Designing a small binder for a Bacteroidota four helix bundle protein

This site poses a problem of mixed chemistry. Its helices and an adjoining loop present aromatic and aliphatic side chains, which favor burial, among lysines and arginines, whose charged tips need water or a polar partner. A binder must accommodate both.

The target is a four helix bundle protein from Bacteroidota, possibly a single domain of it: MHNFKELIVWQKTRILVKDIYLLTEIFPNEEKFGLSSQIKRAAVSIASNIAEGAGRGSDKDFIRFLDMANGSAFELETQLYLSFDLEFIEEEKLNKVLKQLSEIQKLIYGFKAKLISN

The starting design is a 74-residue minibinder: SNDFGEYYDEEFNELLKKIAKDEIKNARKAYKKFDKPGLLKEFDRNLKIAEELFKERRYLSALDYLFEVADLAQ

Predicted complex (target, then binder):
Amino acid sequence: MHNFKELIVWQKTRILVKDIYLLTEIFPNEEKFGLSSQIKRAAVSIASNIAEGAGRGSDKDFIRFLDMANGSAFELETQLYLSFDLEFIEEEKLNKVLKQLSEIQKLIYGFKAKLISN
Amino acid sequence: SNDFGEYYDEEFNELLKKIAKDEIKNARKAYKKFDKPGLLKEFDRNLKIAEELFKERRYLSALDYLFEVADLAQ
């Protein structure tokens, strides 16, 4: 069992979820159940999968949850580009959250590689 | 654990609460305008489950149901 609160990937994911929540506040009301909801869902799923995996008793289970977190990260990335293409967010805001997401994806990859080599 | 509410730090748990509260508010407004009668019962059921989970301070679990409600409202 891992203490997920001490994980750098967890700390950065928490910040991402907060920033995503704030980002979607400016979306049109028509998107409250569309893209805005989907983006929040993907961001929360990254965090929940990391925390769930850390609570598991085996590294193999943790790896499976990290794979699911990575899937949610790609979904979020797609939805962020769509939000920019639809002009809901400006390029500066898009680039900020994409940089945060890229760092998290790299940390997931590195941590997963560590678990596999054990 | 299954819900992670107890296992999250206080700051993250408060963020999840705020997100869930906003999603419940949005879902309640959508329920009043919902025009797909074949899906109304499923919408209502998921929203009621989410509201009950919210009262139990199980915000992450509530959000799972609220995101399903959003899919139905789409």

All structures here are computed, and so is every verdict on whether a mutation helps, harms or preserves binding. Each design is compared with the working design, the best so far, which changes only where stated.

Problem: What follows from A to G at position 70, in the binder's third helix?

Solution: The design ranks far lower. A70 rests against target F33, and the glycine variant has no reliable pose. Removing the methyl group probably costs both nonpolar contact and helix stability.

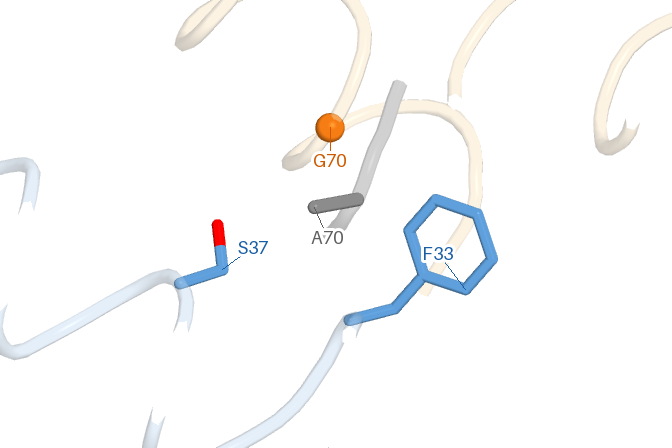
A to G at position 70 near target F33 and S37, with the old side chain gray, the new one orange and target residues blue. Here and below, any dashes link polar atoms that lie close in one sampled model; only those that persist from model to model count as bonds in the text.

Problem: How does I to V at position 19, in the first helix, fare?

Solution: It gives a poorer predicted binder. Both side chains meet target Y21, and binder D22 gains contact with that tyrosine. The contacts do not explain the decline, though the smaller valine may cover the ring less fully.

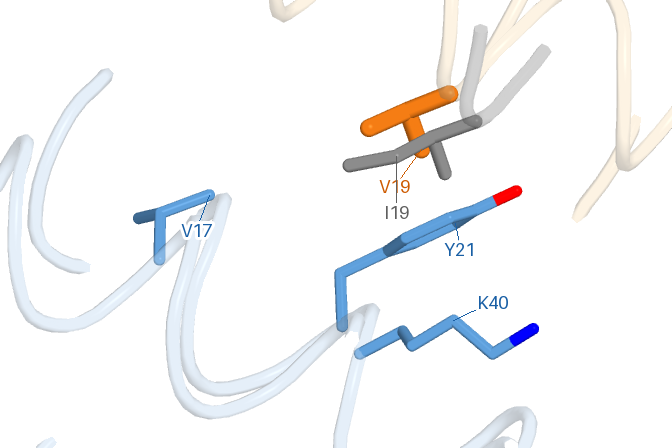
I to V at position 19, with target V17, Y21 and K40.

Problem: What does F to N at position 67, in the third helix, do?

Solution: It is predicted to be severely damaging. F67 lies against target K40 and R41, whose long hydrocarbon stems can suit an aromatic ring. Short, polar asparagine presumably cannot supply that surface, and the placement becomes uncertain.

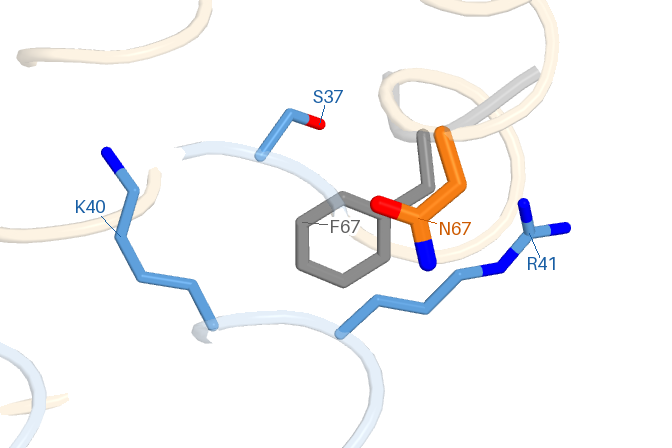
F to N at position 67, laid onto the earlier pose, with target S37, K40 and R41.

Problem: Where does E to R at neighboring position 68 rank?

Solution: It ranks much worse. E68 only grazes target R41, yet the variant cannot be placed with confidence. Reversing the charge may bring repulsion from that arginine.

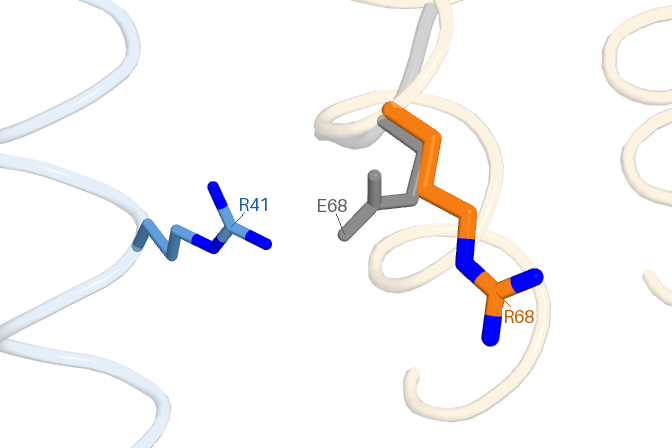
E to R at position 68, laid onto the earlier pose, with target R41.

Problem: What is the effect of A to L at position 70?

Solution: The design is a far poorer predicted binder. Alanine's contact with target F33 gives way to an unresolved pose. Leucine is hydrophobic too, so its bulk is the likely difficulty.

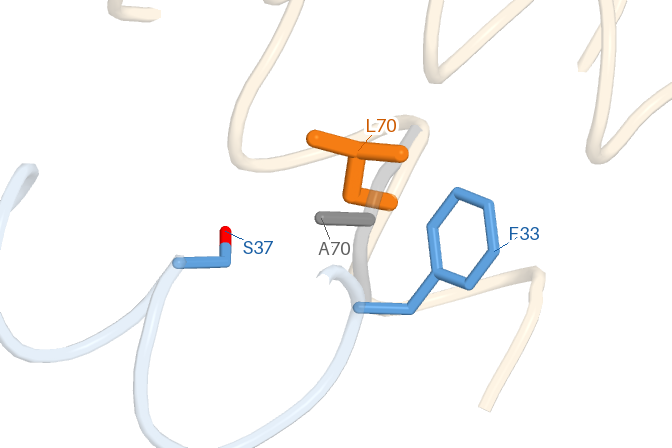
A to L at position 70, with target F33 and S37.

Problem: How does F to Y at position 67 compare?

Solution: It ranks lower. Tyrosine keeps the contact with target R41 but loses the one with K40. Its hydroxyl may be awkward to accommodate, shifting the ring.

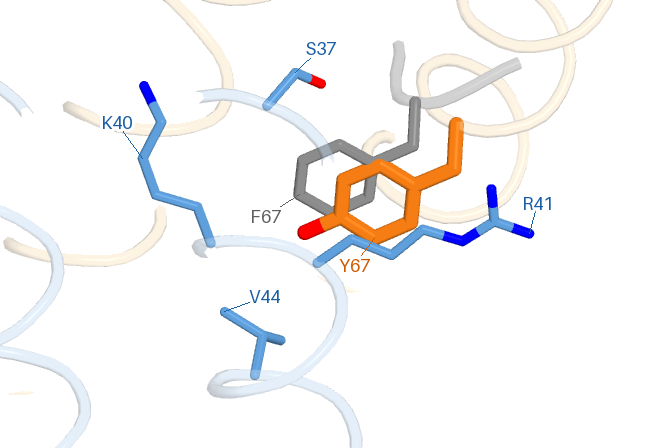
F to Y at position 67, with target S37, K40, R41 and V44.

Problem: What happens with E to Q at position 68?

Solution: The design ranks far worse. The marginal contact with target R41 is replaced by no dependable pose. Since glutamine keeps the size but drops the charge, both substitutions here suggest that the negative charge matters, although the contacts alone would not show it.

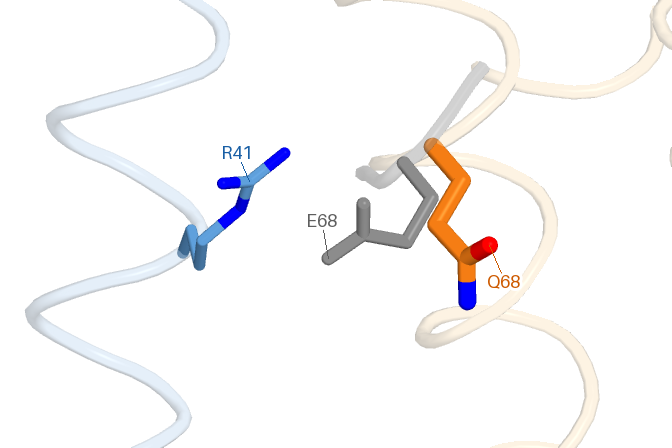
E to Q at position 68, with target R41.

Problem: What comes of L to K at position 16, in the first helix?

Solution: It is predicted to be highly damaging. L16 makes a hydrophobic contact with target V44, while the lysine variant has no credible placement. Burying a charge against valine is probably costly.

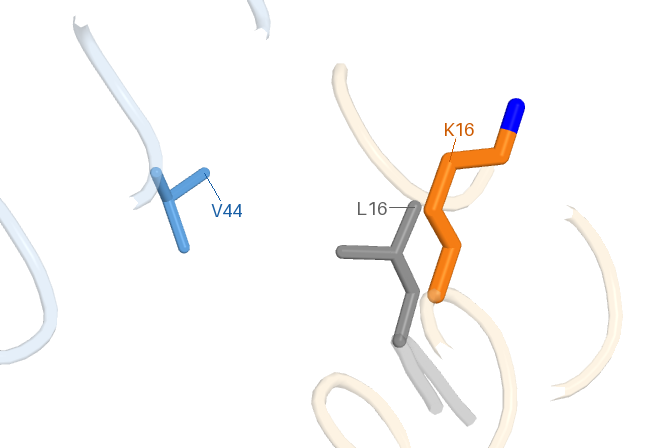
L to K at position 16, with target V44.

Problem: How does A to I at position 70 fare?

Solution: It ranks much lower. Alanine sits against target F33, but isoleucine yields no trustworthy pose. Its branch near the backbone may crowd that spot.

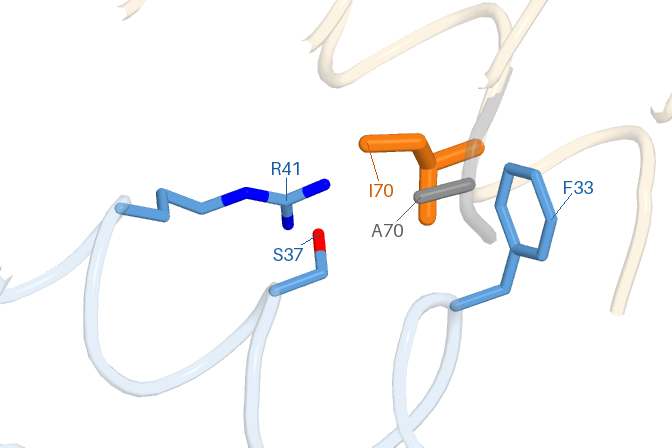
A to I at position 70, with target F33, S37 and R41.

Problem: What does D to Q at position 9, in the loop before the first helix, do?

Solution: It gives a much poorer predicted binder. D9 lies against target R14 and forms a salt bridge with it. Neutral glutamine cannot make that charge pair, which may be why the pose becomes doubtful.

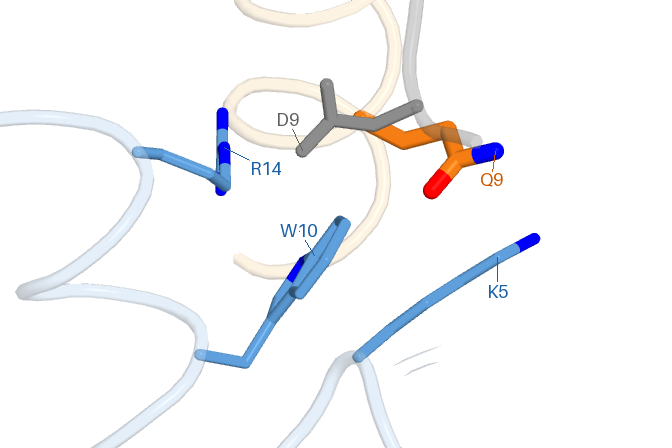
D to Q at position 9, with target K5, W10 and R14.

Problem: Where does L to E at position 15, in the first helix, rank?

Solution: It ranks far worse. L15 nestles among target V17, K18 and Y21, and the variant has no convincing pose. Despite the lysine, this patch appears to need a nonpolar partner.

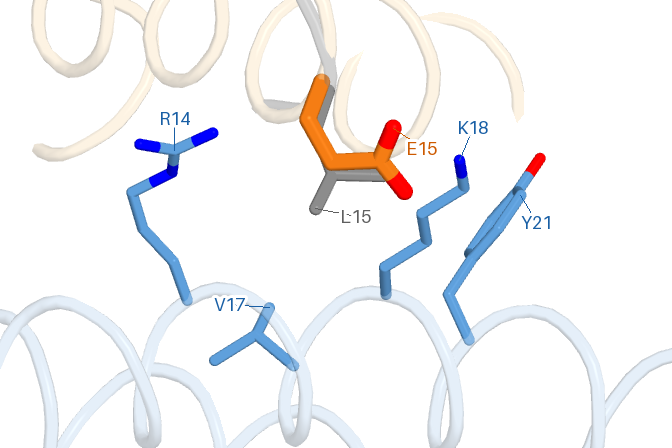
L to E at position 15, laid onto the earlier pose, with target R14, V17, K18 and Y21.

Problem: What follows from Y to F at position 7, in the leading loop?

Solution: The design ranks higher and becomes the working design. Y7 touches target F4, while F7 also reaches M1 and G55 in this model. Without a hydroxyl to keep hydrated, the ring may settle more easily against nonpolar surface.

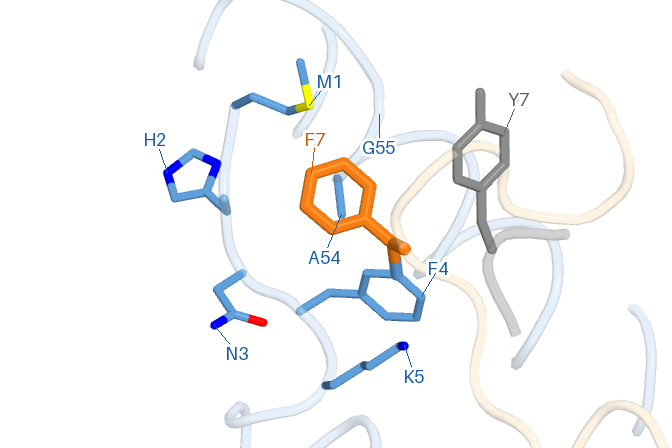
Y to F at position 7, with target residues including M1, F4 and G55.

Problem: How does E to Q at position 11, in the first helix, compare?

Solution: It is a poorer predicted binder. E11 leans on target R14 and forms a salt bridge, whereas Q11 makes only a hydrogen bond to it. The neutral link seems an incomplete substitute for a charge pair.

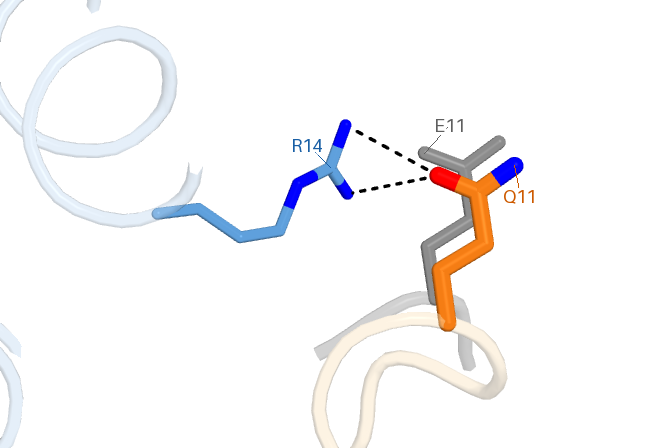
E to Q at position 11, with target R14.

Problem: What is the effect of F to L at position 67?

Solution: The design ranks far lower. In the working design, F67 contacts target K40 and R41 and makes a backbone hydrogen bond to R41. Leucine leaves the pose uncertain, suggesting that hydrophobicity without a broad ring is insufficient.

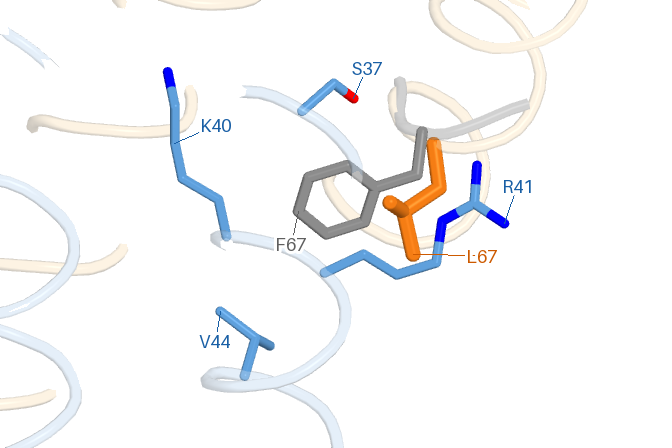
F to L at position 67, laid onto the earlier pose, with target S37, K40, R41 and V44.

Problem: What happens with D to S at position 9?

Solution: It is predicted to be very damaging. D9 now touches target K5, W10 and R14, with a hydrogen bond to W10 and the salt bridge to R14. Serine, like glutamine, gives no reliable pose, again pointing to the lost charge.

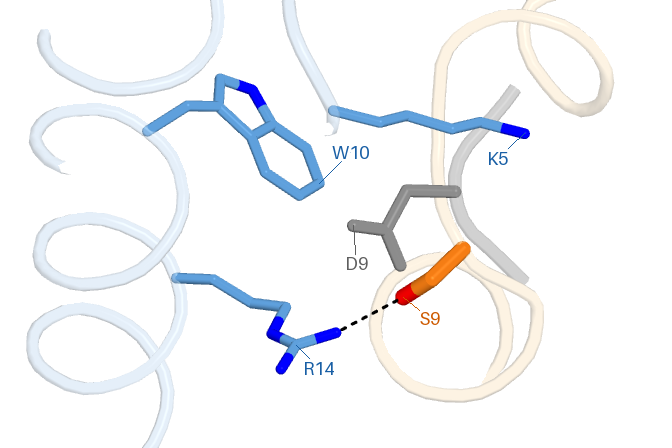
D to S at position 9, with target K5, W10 and R14.

Problem: How does F to Y at position 12, in the first helix, fare?

Solution: It ranks much worse. F12 is surrounded by target W10, R14, V17 and A47, and the tyrosine variant cannot be placed securely. This largely nonpolar pocket may offer a hydroxyl neither room nor a partner.

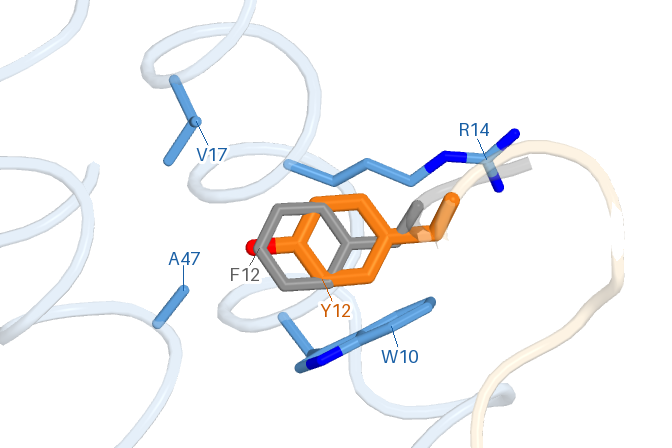
F to Y at position 12, with target W10, R14, V17 and A47.

Problem: What comes of F to N at position 12?

Solution: The design is a far poorer predicted binder. No dependable pose remains, and asparagine would probably leave the same pocket underfilled while introducing a polar amide.

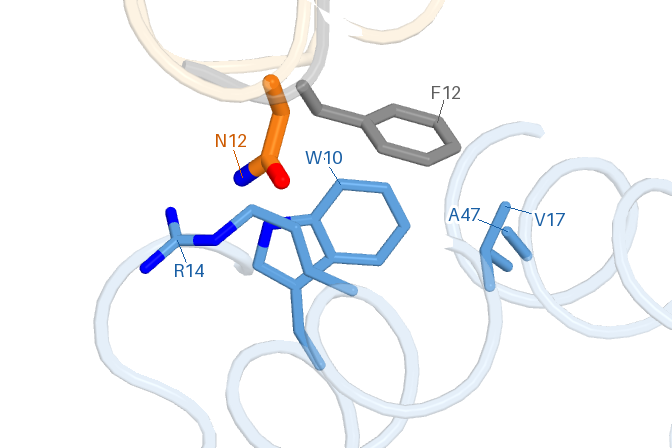
F to N at position 12, laid onto the earlier pose, with target W10, R14, V17 and A47.

Problem: What does F to W at position 67 do?

Solution: It is predicted to be strongly advantageous, and this becomes the working design. W67 still lies against target K40 and R41, though without the backbone hydrogen bond. Elsewhere, binder Y8 gains contact with target F4 and A51, and binder L15 with target Y21. Binder F4 leaves target A51, and hydrogen bonds from binder Y8 and D9 to target K5 and W10, respectively, disappear. These shifts do not clearly explain the gain, but the broader indole may cover the lysine and arginine better.

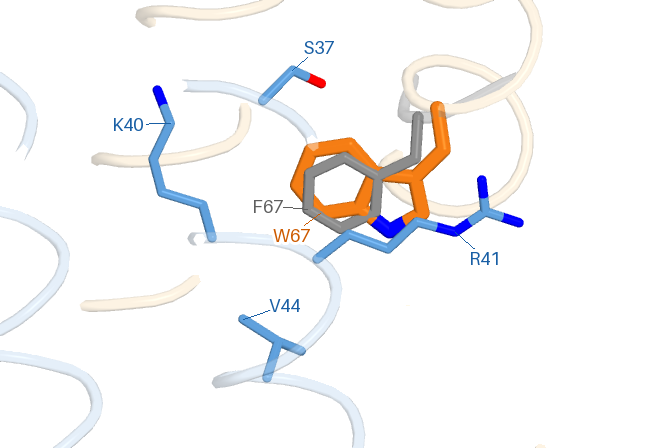
F to W at position 67, with target S37, K40, R41 and V44.

Problem: With W67 present, where does A to I at position 70 rank?

Solution: It ranks far lower. This time a pose survives, with I70 against target F33. Binder E23 gains a hydrogen bond to target S37, and binder N26 one to the backbone of target K32, but binder Y8 loses target A51. Extra bulk may displace the binder, and the new hydrogen bonds do not compensate.

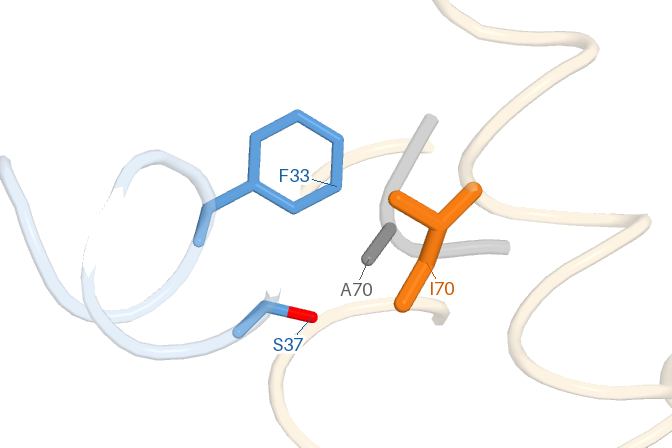
A to I at position 70, with target F33 and S37.

The best design overall carries Y to F at position 7 and F to W at position 67. It ranks far higher than the start, and its interface is predicted with confidence.

Its sequence is: SNDFGEFYDEEFNELLKKIAKDEIKNARKAYKKFDKPGLLKEFDRNLKIAEELFKERRYLSALDYLWEVADLAQ

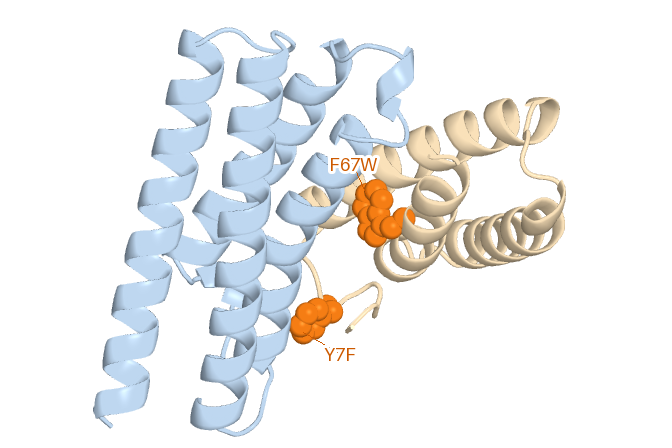
The final complex, with the target pale blue, the binder pale orange and side chains that differ from the start as orange spheres.

The predictions favor closely fitted nonpolar side chains along the binder: phenylalanine at 7 against target F4, phenylalanine at 12 in the pocket by target W10, leucine at 15 and isoleucine at 19 against target Y21, and leucine at 16 against target V44. Position 67 does best with tryptophan's broad ring across target K40 and R41, while position 70 suits alanine beside target F33.

They also favor acids at binder positions 9 and 11 for target R14, and at 68 near target R41. The salt bridges from binder E23 to target K40 and binder D71 to target R41 fit this pattern but are untested. The predictions argue against neutralizing the tested acids, putting charge at 15 or 16, adding ring hydroxyls at 7, 12 or 67, shrinking 12, 19 or 67, and making 70 either smaller or bulkier.